# Nanobody mutations against ribonuclease P protein component 2

The target is ribonuclease P protein component 2 from Methanocorpusculaceae.

Target sequence: MRPLPPTLRMNRRYILIEVMTDAQAPSQKELYQACASAVRDLFGDTGAAEIRPAVVWSDETYAVVRCSRGTEKKLTAALACVIKAGNLPANTVRFRTVKTSGTIRGAKAGIPCRDSPEGKSI

Starting nanobody, numbered sequentially along the chain: EVQLLESGGGLVQAGDSLRLSCAASGRITYVKTMGWFRQAPGKEREFVAAIYRFTGATYYADSVKGRFTISRDNAKNTVYLQMNSLKPEDTAIYYCAAGTRSYGTDVDPESNYKYWGQGTQVTVSS

All structures and mutation effects are inferred from a computational model, and none is measured.

## K32E

In the K32E variant, predicted recognition of the target is far poorer than in the parent, the best design so far. Lys32 in CDR1 hydrogen-bonds to the backbone of target Thr21 and Ala23, whereas the candidate has no reliable docking arrangement. Glutamate cannot donate those bonds and may repel nearby target Asp22.

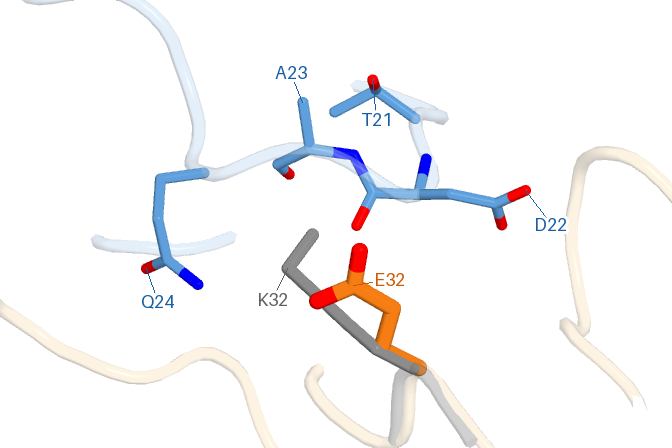
K32E overlaid on the parent's pose near target Thr21 to Gln24, with the old side chain gray, the new one orange and target residues blue. The close-ups each come from a single predicted structure, whose polar contacts are dashed; only those that persist from model to model count as bonds in the text.

## Y52H+G56K

With Y52H+G56K, the binder is predicted to underperform the parent by a wide margin. In CDR2, Tyr52 rests against target Asp22 and Gly56 grazes it. The model cannot place the candidate with confidence. A smaller ring or crowding by lysine could be responsible.

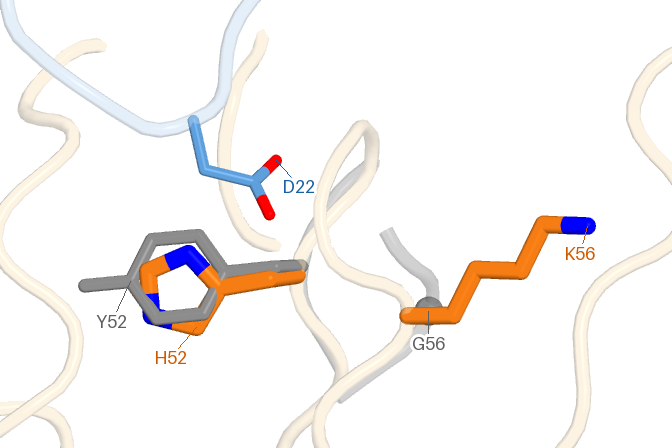
Y52H+G56K overlaid on the parent's pose near target Asp22.

## K32D+F54I

K32D+F54I is expected to leave the nanobody much less able to bind. Phe54 in CDR2 lies against target Met20, Thr21, Thr92, Val93 and Arg94, and its backbone bonds to Asp22. The candidate gives up both this ring and the Lys32 amine and finds no dependable binding mode. Either loss could suffice.

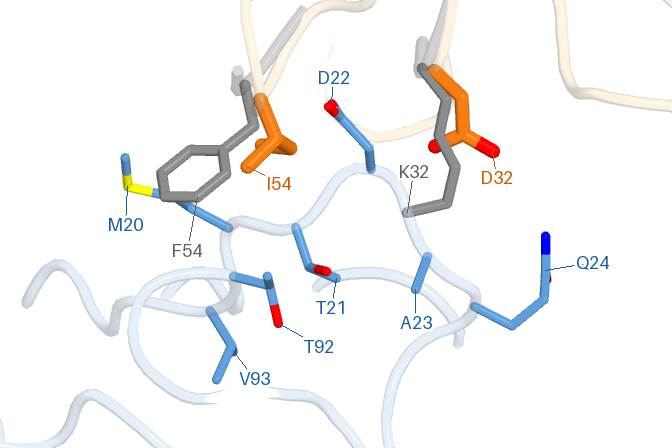
K32D+F54I overlaid on the parent's pose near target Met20 to Gln24, Thr92 and Val93.

## R27E

Per the model, R27E probably impairs recognition. Arg27 in CDR1 hydrogen-bonds to the backbone of target Pro112 and lies along Pro112, Cys113 and Arg114. Glutamate only brushes this loop, and binder Tyr30 loses target Ile111. Arginine's reach and hydrogen bonding seem to outweigh any repulsion from target Arg114.

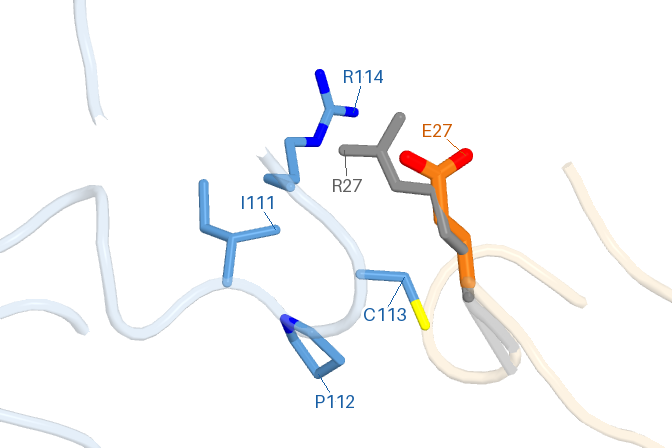
R27E beside target Ile111 to Arg114.

## R27S+R53K

When R27S+R53K is introduced into the parent, predicted binding weakens. Ser27 trades arginine's loop contacts for a hydrogen bond to target Asp115. In CDR2, Lys53 keeps the charge of Arg53 but loses its salt bridge to target Glu18. Binder Glu1 also loses its bridge to target Arg114. Neither mutation can be singled out.

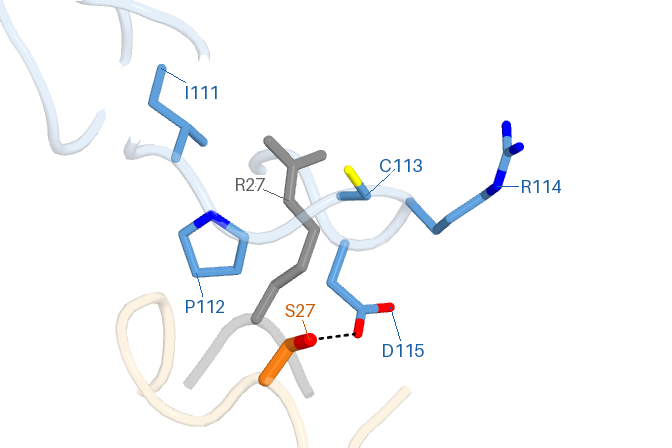
R27S beside target Ile111 to Asp115.

## F54T

The modelled F54T variant seems to bind far less strongly than the parent. No trustworthy complex emerges. Threonine is probably too small and polar to replace the phenyl ring across target Met20 and Thr92 to Arg94.

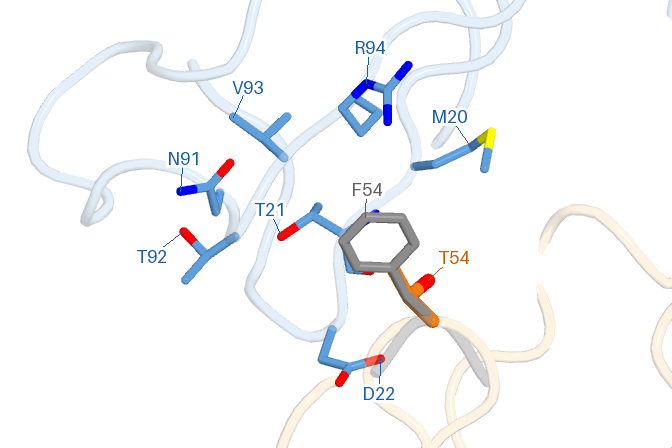
F54T overlaid on the parent's pose near target Met20 to Asp22 and Asn91 to Arg94.

## R101K

In the R101K variant, predicted recognition roughly equals that of the parent. Arg101 in CDR3 only skims target Gln24, and lysine makes no persistent contact. Binder Ser102 shifts its hydrogen bond from the backbone of target Asp22 to that of Gln24, while binder Tyr103 picks up Asp22. Gains and losses apparently balance, and the mutation is not kept.

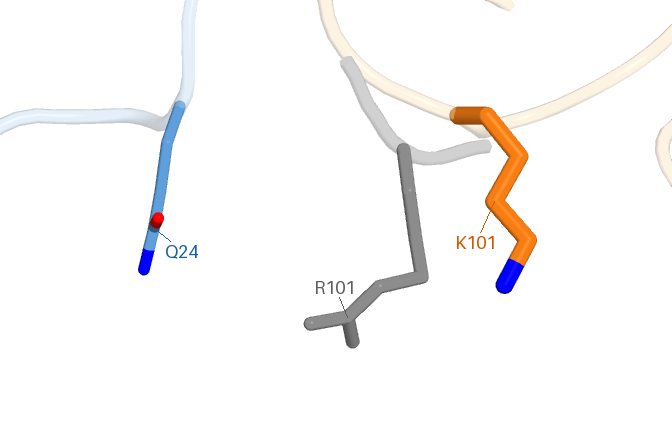
R101K near target Gln24.

## R27N

With R27N, the binder is predicted to fall far short of the parent. Its placement on the target becomes uncertain. Asparagine can donate hydrogen bonds but is probably too short to span target Pro112 to Arg114. The contacts do not explain why it fares worse than glutamate.

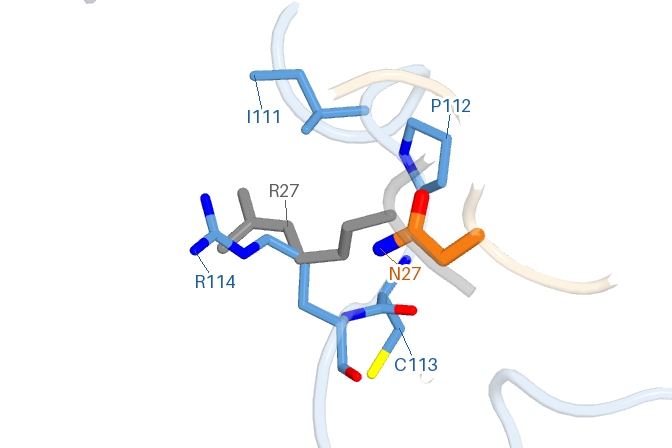
R27N with target Ile111 to Arg114.

## T55S+D106N

T55S+D106N is expected to leave the nanobody better able to bind. In CDR2, Ser55 preserves both of threonine's hydrogen bonds to target Asp22, though with less packing. Position 106 in CDR3 has no lasting target contact before or after. The contacts, some of which are lost elsewhere, do not explain the gain, and neither mutation is tested alone. This candidate becomes the parent.

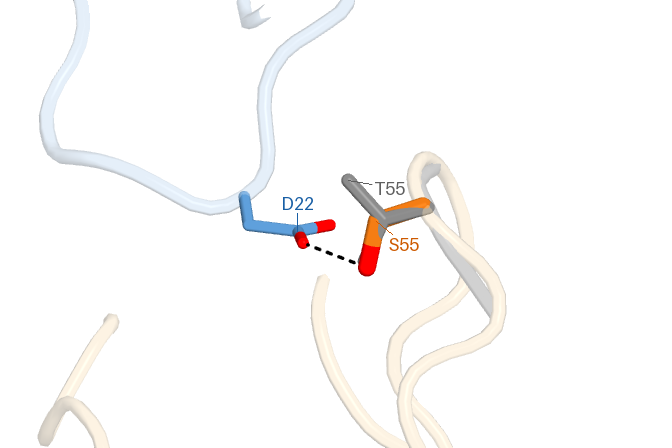
T55S beside target Asp22.

## G26P+S102D

Per the model, G26P+S102D probably impairs recognition severely. Gly26 in CDR1 is only marginally in contact, while Ser102 bonds to the backbone of target Asp22 and touches Ala23. The candidate does not dock convincingly. Proline may distort CDR1, or the new aspartate may repel target Asp22.

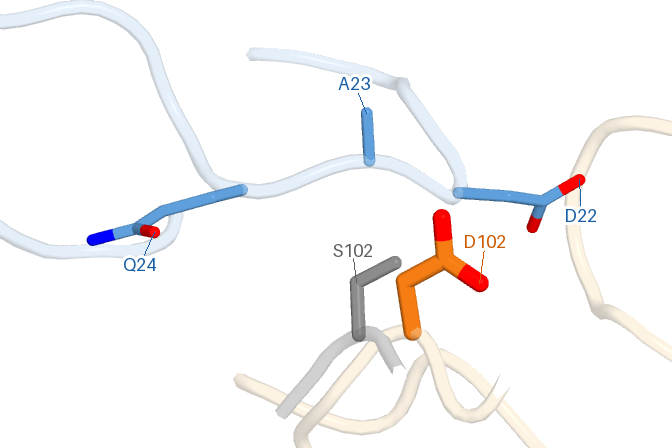
S102D near target Asp22, Ala23 and Gln24.

## S102P

When S102P is introduced into the parent, predicted binding improves. Proline gives up serine's hydrogen bond but nestles against target Ala23 and Gln24. Binder Tyr103 gains a backbone-to-backbone bond with target Asp22, Lys32 also meets Asp22, and Tyr30 reaches target Ile111. Proline may hold CDR3 in a shape that suits this loop. The candidate becomes the parent.

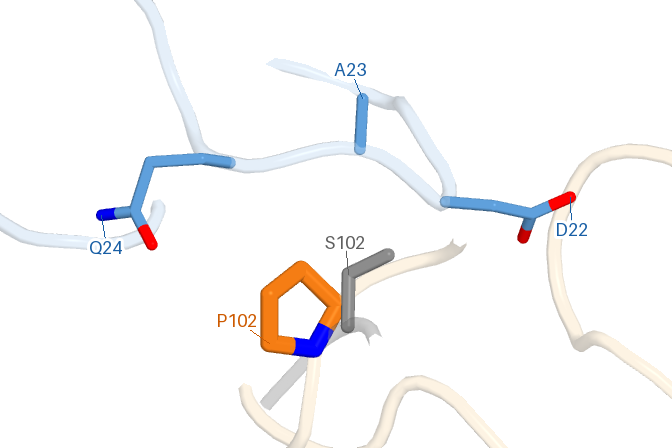
S102P beside target Asp22, Ala23 and Gln24.

## R27K

The modelled R27K variant seems to bind less strongly than the parent. Lysine still touches target Arg114 but loses Cys113 and the hydrogen bond to Pro112. Positive charge alone appears insufficient, which points to arginine's longer reach and flat guanidinium group.

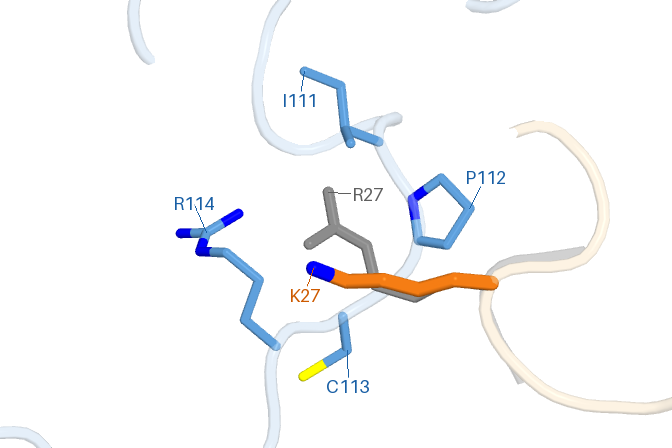
R27K beside target Ile111 to Arg114.

## R27K+T29M

In the R27K+T29M variant, predicted recognition is far poorer than in the parent. Thr29 in CDR1 touches target Glu18 and hydrogen-bonds to Tyr62. Methionine contacts Tyr62 and Pro112 without that bond, and binder Tyr30 loses packing against target Asp59 and Ile111. The drop exceeds that of R27K alone, suggesting that position 29 suits a small hydroxyl-bearing residue.

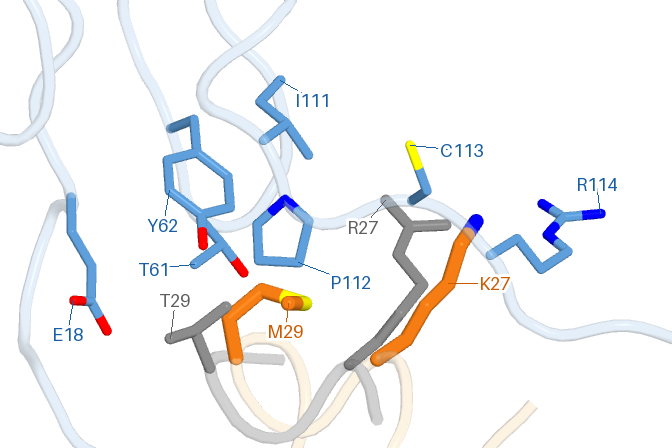
R27K+T29M among target Glu18, Thr61, Tyr62 and Ile111 to Arg114.

## R53I+Y103F

With R53I+Y103F, the binder is predicted to underperform the parent. Isoleucine cannot form the Arg53 salt bridge to target Glu18. Phe103 loses tyrosine's packing and backbone bond with target Asp22, although only a hydroxyl is removed. Neither new residue maintains a target contact, and their effects cannot be separated.

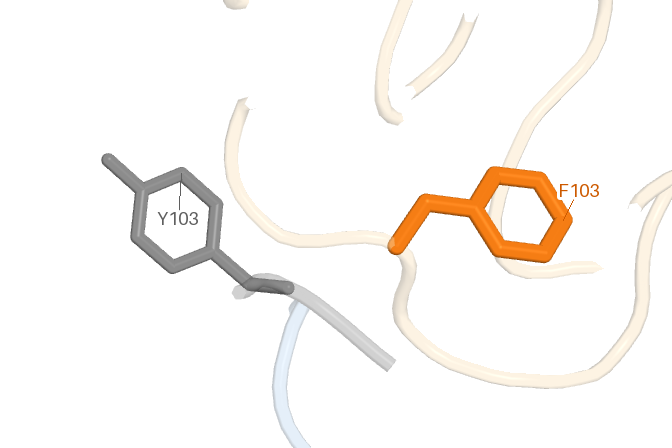
Y103F, with the parent laid onto the new pose and no target residue close enough to be drawn.

## G26A+Y103R

G26A+Y103R is expected to leave the nanobody less able to bind. Arg103 keeps tyrosine's contacts with target Asp22 and adds a salt bridge. Ala26 loses glycine's faint contact with target Pro112, and binder Thr29 shifts from target Glu18 to Pro112. A disturbed CDR1 might outweigh the new bridge, but neither mutation is isolated.

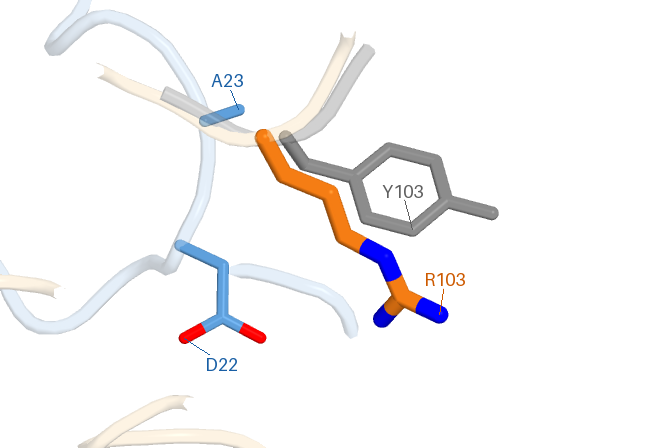
Y103R beside target Asp22 and Ala23.

## S55K

Per the model, S55K probably does great harm to recognition. Ser55 bonds to target Asp22 through both backbone and hydroxyl, while the lysine candidate has no credible bound position. Despite its complementary charge, lysine is probably too long to reproduce this close pairing.

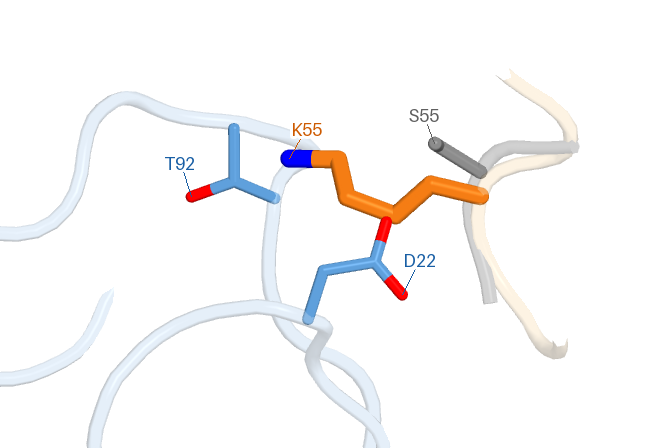
S55K overlaid on the parent's pose near target Asp22 and Thr92.

## R27Y+S55K

When R27Y+S55K is introduced into the parent, predicted binding weakens sharply. The candidate lacks both the arginine that bonds to target Pro112 and the hydroxyl that bonds to target Asp22, and its docking is unresolved. S55K alone has this effect, so the contribution of Tyr27 is unclear.

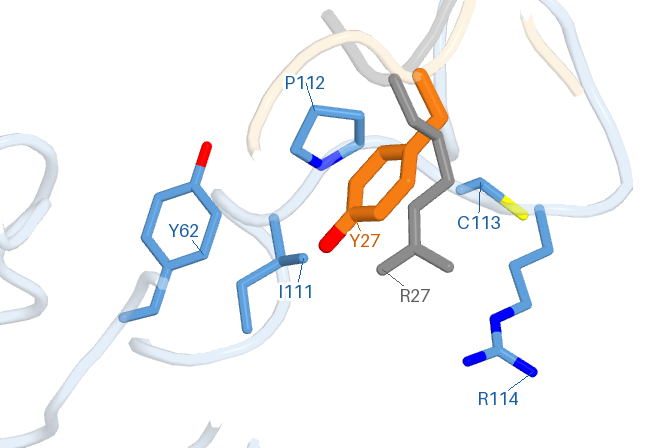
R27Y overlaid on the parent's pose near target Tyr62 and Ile111 to Arg114.

## R27Y+S55R

The modelled R27Y+S55R variant seems to bind far less strongly than the parent. The nanobody shifts on the target. Tyr27 lies against target Cys113 and Arg114 but misses the bond to Pro112. Arg55 touches target Thr92 and keeps only the backbone bond to Asp22. Both lost hydrogen bonds may contribute.

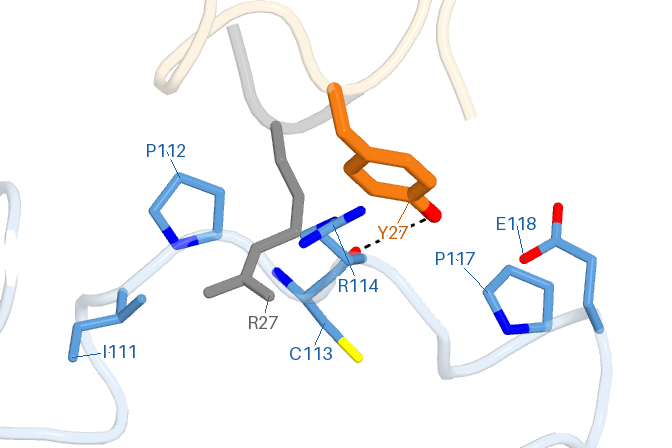
R27Y near target Ile111 to Arg114, Pro117 and Glu118.

## Final design

The best design carries T55S+D106N+S102P. It has a confidently modelled interface and is predicted to bind better than the starting nanobody.

Final sequence: EVQLLESGGGLVQAGDSLRLSCAASGRITYVKTMGWFRQAPGKEREFVAAIYRFSGATYYADSVKGRFTISRDNAKNTVYLQMNSLKPEDTAIYYCAAGTRPYGTNVDPESNYKYWGQGTQVTVSS

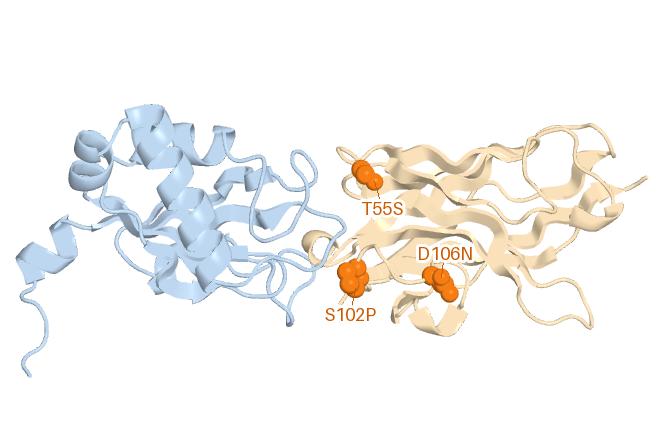
The final complex, with the target pale blue, the binder pale orange and side chains that differ from the start as orange spheres.

## What the predictions favor

The predictions favor a binder that surrounds target Asp22 and its loop with short-range hydrogen bonds. These come from Lys32, a small hydroxyl side chain at position 55, and the backbones of Phe54 and Tyr103. Tyr52 and a compact, rigid Pro102 add packing. Position 54 favors a large aromatic ring against target Met20 and Thr92 to Arg94.

In CDR1, arginine at position 27 is preferred to every replacement tried along target Pro112 to Arg114. Thr29 supplies a hydroxyl to target Tyr62, and Tyr30, never mutated, covers target Asp59 to Tyr62 and Ile111. In CDR2, Arg53 pairs with target Glu18, although it is only tested alongside other mutations. Position 101 tolerates lysine.

The predictions disfavor acidic residues at position 32, loss of the ring at 54 and long basic side chains at 55. Paired mutations also suggest caution over replacing Gly26 or placing aspartate at 102. Charge complementarity alone is a poor guide here, since side-chain length and hydrogen-bond geometry appear to matter more.